A binder for this site on the Listeria SMI1/KNR4 family protein has to cover a patch of aromatic and aliphatic side chains while also accommodating the charges around it. Those charges are mixed, with clustered aspartates and glutamates as well as several lysines.

Target sequence: MYKKVIKTYKKNFKGVGLPSLLKEMLYIDEFVEEYGIAEGFMLRNENSDEVHSSMLRISMERTEILEKFIFLAQADGTGSNYSIFRLNLSTPIEENPVVFFGSEGEILFAAANFNDWLRVISTGVEPNAFDTPLEYRINEDDMGDSTDEFRDWLETKGVKPIINNQKEVDALVAKADKYIPEIIEILNMCK

Starting design, a 65-residue minibinder: GKTMAELKAEKSSLYRQITKIVEGWVELDTAGSQSAAAKARDADLLREVMPVKAKINHTLALMAQ

Backbone model:
């Protein structure tokens, strides 16, 4: 299972390469498995183009749109997803925002870049797409099975986890609002 | 027997061992070498991780009691 998941992620990132920290996460079973890092979170063995063809309701042949998104993870227990949204194909992969594709059709931003996304998921809670923007309601008593280990690991990598700080996670999510015009442009192409 | 605090501390220590082994794997992956030495190093890392994973599973089983 683990070698298949890493192989699939490498395939999905083929033209760009896996972020180094994501590659480390994929070798750690407790970070890959469902409910490990956060409630409902999973590093899944998914074909990126198939996920986005489905979520955007476009043909697999729409490669000009599909190449703008790379699948990152399952976001919640209902099957919502996180994906990297490539602002342009020359932007370093870690500098691109992370989009939430909700199971009810929501398209919202989770983070302005990859490192911010790692900090957001370190809250250990599921995203709430009830309102805009996407909300991570801190609940330190109800997190993923390995949230504590993920927070410790992030600190060893110089990435500050979010521990019991609602204002900080809200600020990180809101930071991505500046990319709303770019996603709207892409969504109009899906029509 | 061990207290819950001792079990949690042991769990954290075992995961730190996992992360060190994983750093070795990422170094091999990043280098991209398919030499016999790289394959031998990969096999060594796999042998290092197996007993650590077994201890994690045992610790988790004790914490569930």
């Amino acid at each position: 299972m683990y070698k298949k998941v890493i192989k699939t992620y490498k395939k999905n990132f083929k033209g760009v390469g896996l972020p180094s920290l994501l590659k480390e996460m994929l070798y750690i079973d407790e970070f890959v498995e469902e409910y490990g890092i956060a409630e409902g979170f999973m590093l899944r063995n998914e074909n990126s183009d198939e996920v986005h063809s489905s979520m955007l309701r476009i043909s697999m042949e729409r490669t000009e749109i599909l190449e703008k998104f790379i699948f990152l993870a399952q976001a919640d227990g209902t099957g919502s997803n996180y994906s990297i949204f490539r602002l342009n194909l020359s932007t370093p992969i870690e500098e691109n925002p992370v989009v939430f594709f909700g199971s009810e059709g929501e398209i919202l931003f989770a983070a302005a870049n990859f490192n911010d996304w790692l900090r957001v998921i370190s809250t250990g809670v599921e995203p709430n797409a009830f309102d805009t923007p996407l909300e991570y309601r801190i609940n330190e008593d109800d997190m993923g099975d390995s949230t504590d280990e993920f927070r410790d690991w992030l600190e060893t990598k110089g990435v500050k986890p979010i521990i019991n700080n609602q204002k900080e996670v809200d600020a990180l999510v809101a930071k991505a609002d500046k990319y709303i015009p770019e996603i709207i442009e892409i969504l109009n192409m899906c029509k | 027997g061990k207290t819950m605090a001792e079990l949690k501390a042991e769990k954290s220590s075992l995961y730190r061992q996992i992360t060190k082994i994983v750093e070795g794997w990422v170094e091999l992956d990043t280098a991209g070498s398919q030499s016999a030495a790289a394959k031998a190093r990969d096999a060594d890392l796999l042998r290092e991780v197996m007993p650590v994973k077994a201890k994690i599973n045992h610790t988790l089983a004790l914490m569930a009691q």

All structures and changes in binding described here are computed rather than measured. At the start, the binder's first helix makes most of the contacts, and its second helix contributes salt bridges through Lys53. This design is the current lead until a variant outperforms it.

## Trial 1: D29E+K53R

The predicted affinity of D29E+K53R is about the same as that of the current lead. Binder Glu29 keeps the salt bridges to target Lys10 and Lys23 and the hydrogen bond to Tyr27, while binder Arg53 still pairs with target Asp29 and Glu30. Both mutations preserve charge, which probably explains the tolerance. Neither is carried forward.

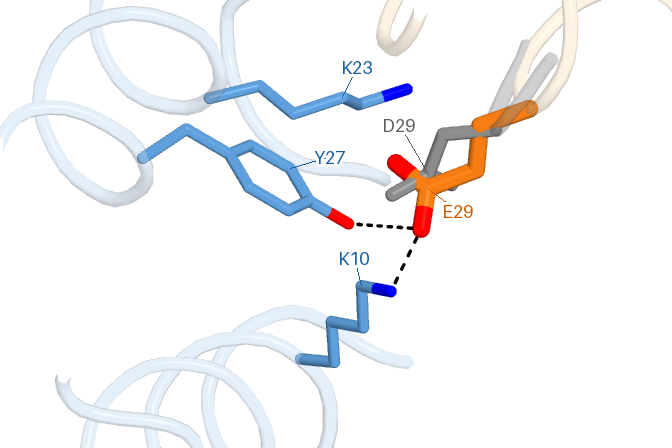
D29E is shown with the old side chain in gray, the new one in orange, and target Lys10, Lys23 and Tyr27 in blue. In every panel, a dashed line is a polar contact in that particular model; the text counts only contacts that most of the models share.

## Trial 2: Y15K+V26Y

The Y15K+V26Y variant's modelled grip on the target is far looser than before. In the current lead, binder Tyr15 rests against target Glu149, and binder Val26 sits among target Lys23, Glu24 and Tyr27. The variant cannot be placed reliably. Losing the ring at 15 or crowding position 26 could each be responsible.

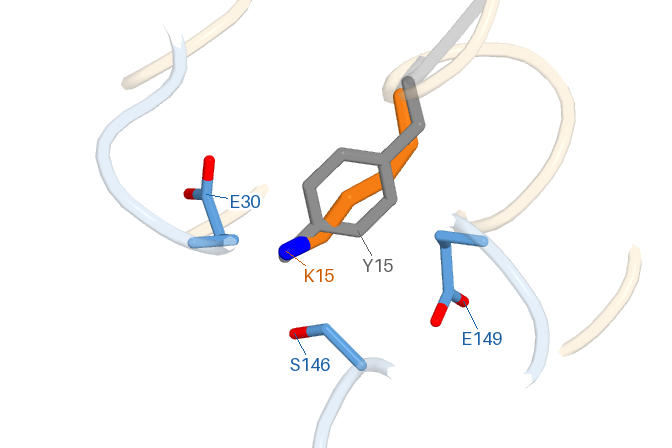
Y15K is overlaid on the earlier design's pose, beside target Glu30, Ser146 and Glu149.

## Trial 3: K11T+R16A

The K11T+R16A mutant looks like a large step backward in predicted binding, with no dependable model of the complex. Threonine cannot replace binder Lys11's salt bridge to target Glu149, and alanine removes binder Arg16, which grazes target Asp152 and Thr156. Stripping positive charge from beside an acidic patch is a plausible cause.

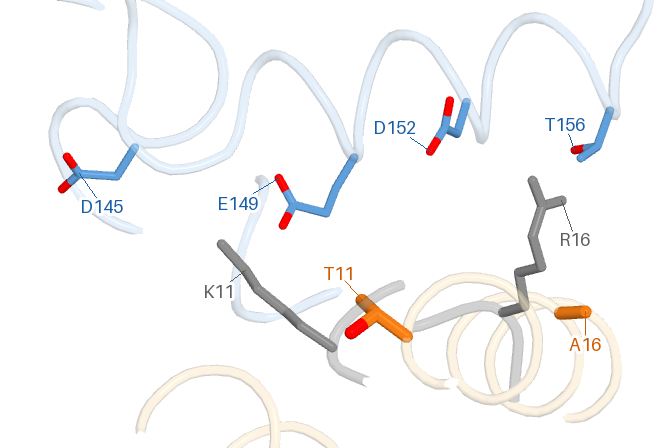
K11T+R16A is shown with target Asp145, Glu149, Asp152 and Thr156.

## Trial 4: K11H+D29A

With K11H+D29A in place, the target is predicted to be engaged far worse than by the current lead. Histidine, being mostly neutral, is a poor partner for target Glu149, and alanine has no carboxylate for target Lys10, Lys23 or Tyr27. Both ends of the binding face may lose their anchors, although no trustworthy pose confirms this.

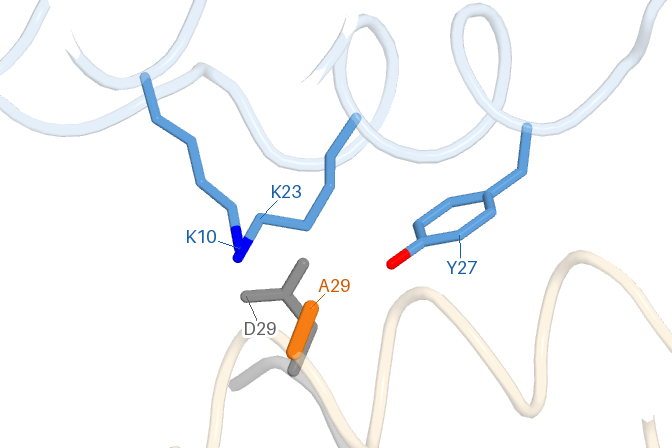
D29A is superimposed on the earlier design's pose, near target Lys10, Lys23 and Tyr27.

## Trial 5: W25S

The computed affinity of W25S is far lower than that of the current lead. Binder Trp25 lies against target Tyr27, and a small, polar serine offers little to that ring. The variant's placement is uncertain, but this single mutation suggests that position 25 needs a substantial nonpolar surface.

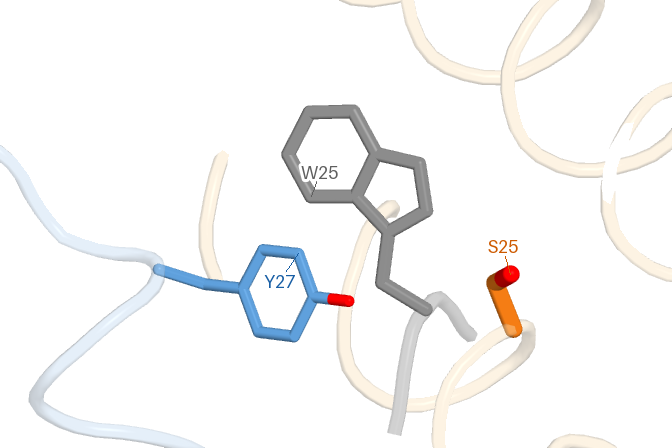
W25S is laid onto the earlier design's pose, next to target Tyr27.

## Trial 6: Y15K+R16Y

The grip expected of Y15K+R16Y is far looser than the current lead's, and no convincing bound arrangement emerges. Binder Tyr15 is again taken away from target Glu149, and a tyrosine replacing binder Arg16, near target Asp152 and Thr156, does not compensate. Suspicion falls on Y15K, shared with trial 2, though it is never tested alone.

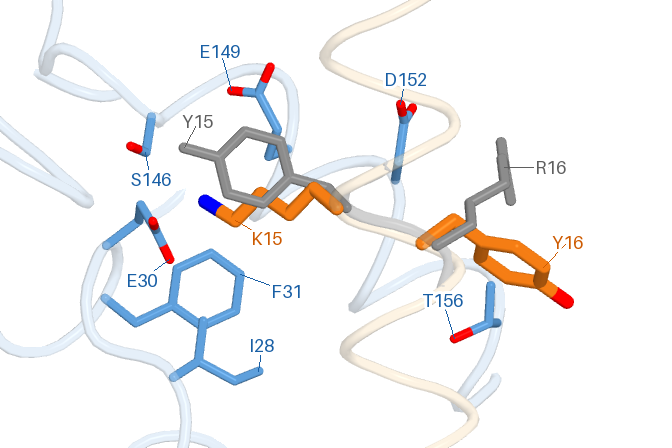
Y15K+R16Y is overlaid on the earlier design's pose, among target residues including Phe31, Glu149, Asp152 and Thr156.

## Trial 7: S12Q

In the prediction, the S12Q mutant looks like a wash. Binder Ser12 only brushes target Asp152, and glutamine extends toward Asp148 and Glu149 without engaging them firmly. Binder Arg16 gains a salt bridge to target Asp152, but with no net benefit the starting design remains the current lead.

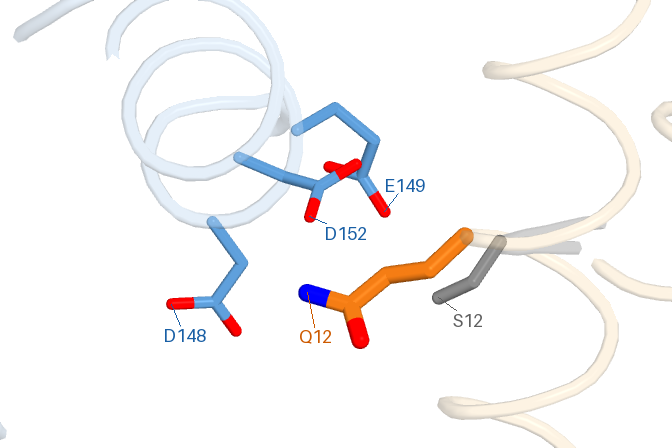
S12Q is shown with target Asp148, Glu149 and Asp152.

## Trial 8: V22M

With V22M in place, modelled engagement of the target is far worse. Binder Val22 nestles among target Glu24, Tyr27 and Ile28, in the middle of the interface. Methionine is also hydrophobic, so its length or shape is the likely problem, although the complex is too uncertain to show a clash.

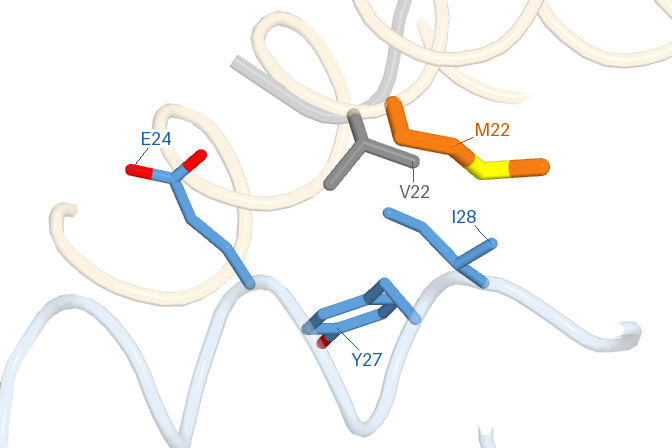
V22M is shown among target Glu24, Tyr27 and Ile28.

## Trial 9: S12R

The S12R variant's predicted affinity is higher than that of the current lead. Where serine hardly reaches the target, binder Arg12 lies along target Asp148 and Glu149 and forms a salt bridge with Asp152. Since neutral glutamine brings no gain, reach combined with positive charge seems to matter. The gain comes despite lost contacts between binder Trp25 and target Tyr27, and S12R is carried forward.

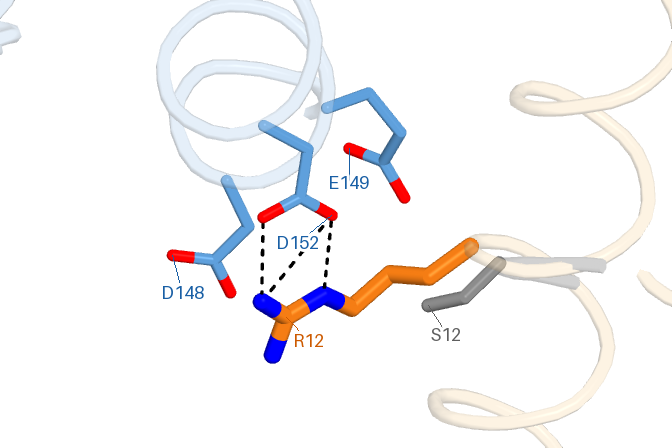
S12R is shown facing target Asp148, Glu149 and Asp152.

## Trial 10: R12K+D42L

The computed grip of R12K+D42L is looser than the current lead's. Binder Lys12 keeps the salt bridge to target Asp152 but gives up arginine's packing against Asp148 and Glu149. On the second helix, binder Leu42 lacks even the aspartate's faint contact with target Met1 and Tyr27. Arginine's broader end group may suit the acidic patch better, but the two effects are not separated.

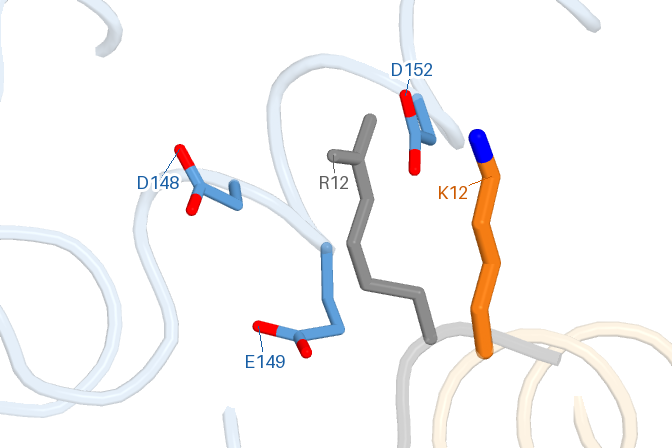
R12K is shown beside target Asp148, Glu149 and Asp152.

## Trial 11: D42M

The D42M mutant looks like neither a gain nor a loss in predicted binding, and it is not kept. Binder Asp42 is marginal to this interface, and methionine finds no lasting partner. This tolerance hints that R12K is the costlier mutation in trial 10, although leucine and methionine need not behave alike.

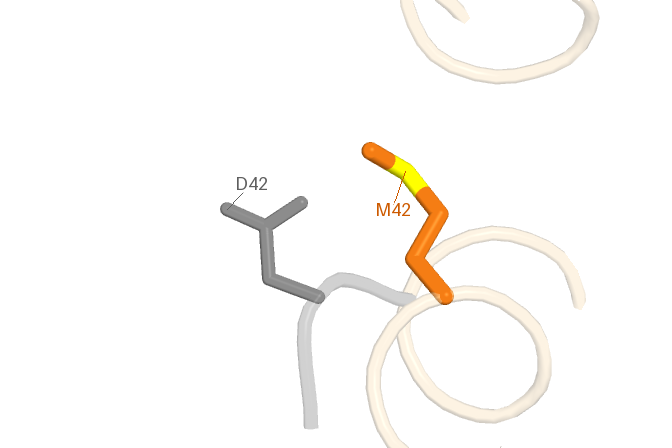
D42M is shown with the old binder laid onto the new pose and no target residue close enough to draw.

## Trial 12: I56L

With I56L in place, the target is predicted to be engaged better than by the current lead. Binder Ile56, on the second helix, has no stable target contact, whereas leucine packs against target Glu30. Binder Tyr15 also trades its hydrogen bond to target Glu30 for one to Ser146, and gains packing against Ser146 and Phe31. Moving the side chain's branch point may let both helices seat better. I56L joins S12R in the current lead.

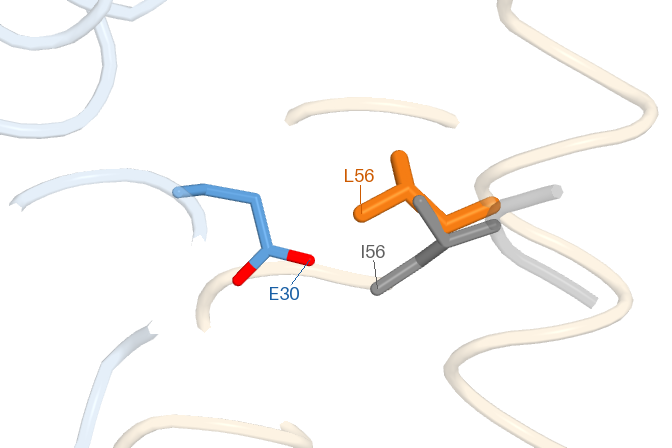
I56L is shown next to target Glu30.

## Trial 13: W25K

The modelled affinity of W25K is lower than that of the current lead. Binder Trp25 now touches target Tyr2, Lys3 and Tyr27, of which lysine retains only Tyr27. A salt bridge between binder Asp42 and target Lys3 also disappears. As with serine, the missing ring is a likely cause, and lysine's flexible chain seems only a partial substitute.

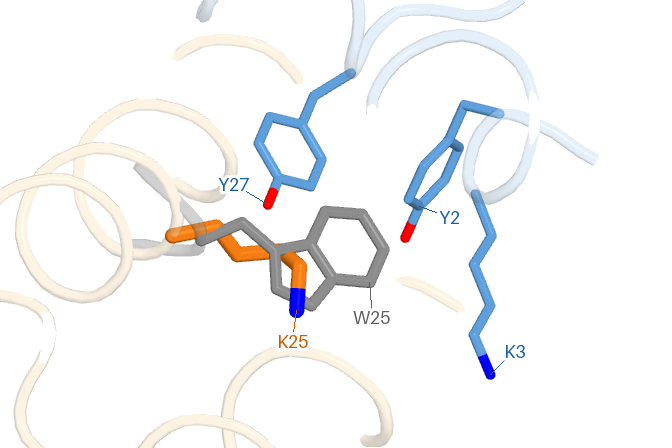
W25K is shown with target Tyr2, Lys3 and Tyr27.

## Trial 14: R16I+I18H

The R16I+I18H variant's predicted grip is far looser than the current lead's. Binder Ile16 loses arginine's light touch on target Thr156, while binder His18 packs against target Ile28 instead of skimming Tyr2 and Glu30. Elsewhere, binder Lys11 loses its hydrogen bond to the backbone of target Asp145, and binder Arg12 its packing against target Glu149. The first helix may shift, but neither mutation can be singled out.

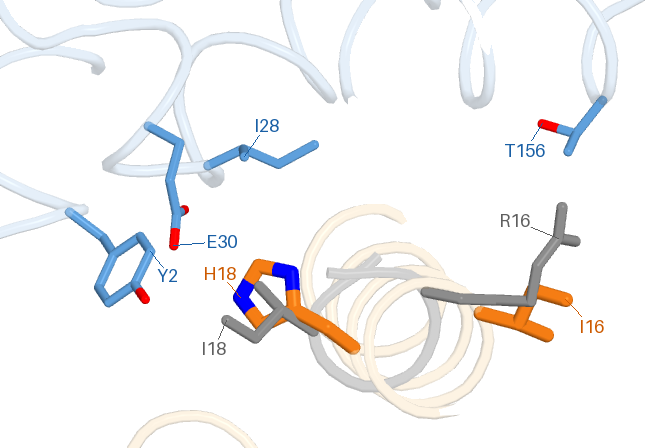
R16I+I18H is shown with target Tyr2, Ile28, Glu30 and Thr156.

## Trial 15: I18V

The I18V mutant looks like a step backward in computed binding. The shorter valine gives up binder Ile18's slight contact with target Tyr2 and Glu30, which hardly explains the result. Binder Tyr15 also loses its hold on target Ser146, so Ile18 may help indirectly by positioning its neighbors.

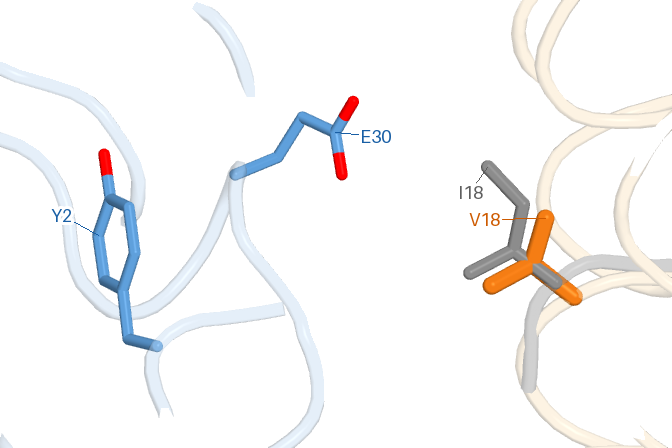
I18V is shown near target Tyr2 and Glu30.

## Trial 16: W25F+D29E

With W25F+D29E in place, predicted engagement of the target is far better than by the current lead. Binder Phe25 stays against target Tyr27 and exchanges Tyr2 and Lys3 for Phe31. Binder Glu29 keeps the links to target Lys10 and Tyr27 but releases Lys23. Binder Val22 also reaches target Phe31, and binder Tyr15 moves onto target Val32 and Tyr35.

The smaller ring may allow a closer fit across the hydrophobic patch. D29E brings no gain in trial 1, but its partner and background differ there, so the credit belongs to the pair. Both are kept.

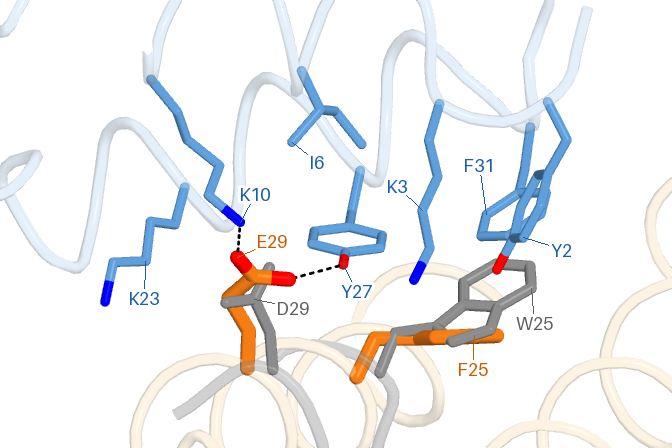
W25F+D29E is shown with target residues including Tyr2, Lys10, Lys23, Tyr27 and Phe31.

## The final design and what the target favors

The best design by predicted binding is S12R+W25F+D29E+I56L, which ranks far above the start and has a confidently modelled interface.

Final sequence: GKTMAELKAEKRSLYRQITKIVEGFVELETAGSQSAAAKARDADLLREVMPVKAKLNHTLALMAQ

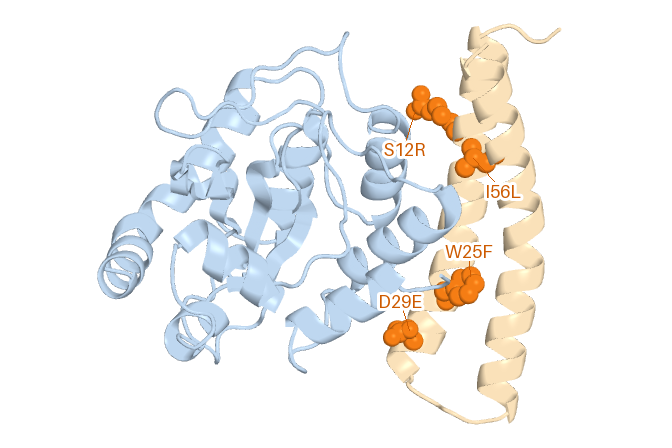
The final complex is shown with the target in pale blue, the binder in pale orange, and side chains that differ from the start as orange spheres.

The predictions favor a first helix with a closely fitted center. Binder Val22 and Val26 cover the target helix around Tyr27, and binder Thr19 meets target Ile28 and Trp153. Position 25 does best with an aromatic ring, especially phenylalanine paired with binder Glu29. Binder Tyr15 supplies both packing and a hydrogen bond, although the case for keeping it rests on double mutants.

Around that center, they favor complementary charges: binder Lys11 and Arg12 facing target Glu149 and Asp152, and a carboxylate at binder position 29 facing target Lys10. On the second helix, leucine is preferred to isoleucine at 56, where it finally rests against target Val32. Binder Leu46, Val49 and Lys53 gather around target Phe31, though the first two are untested.

The changes to avoid, according to these predictions, are methionine at binder position 22, serine or lysine at 25, valine at 18, and combinations that remove Tyr15 or the flanking salt bridges. Even a residue with little direct contact, such as binder Ile18, can be costly to trim.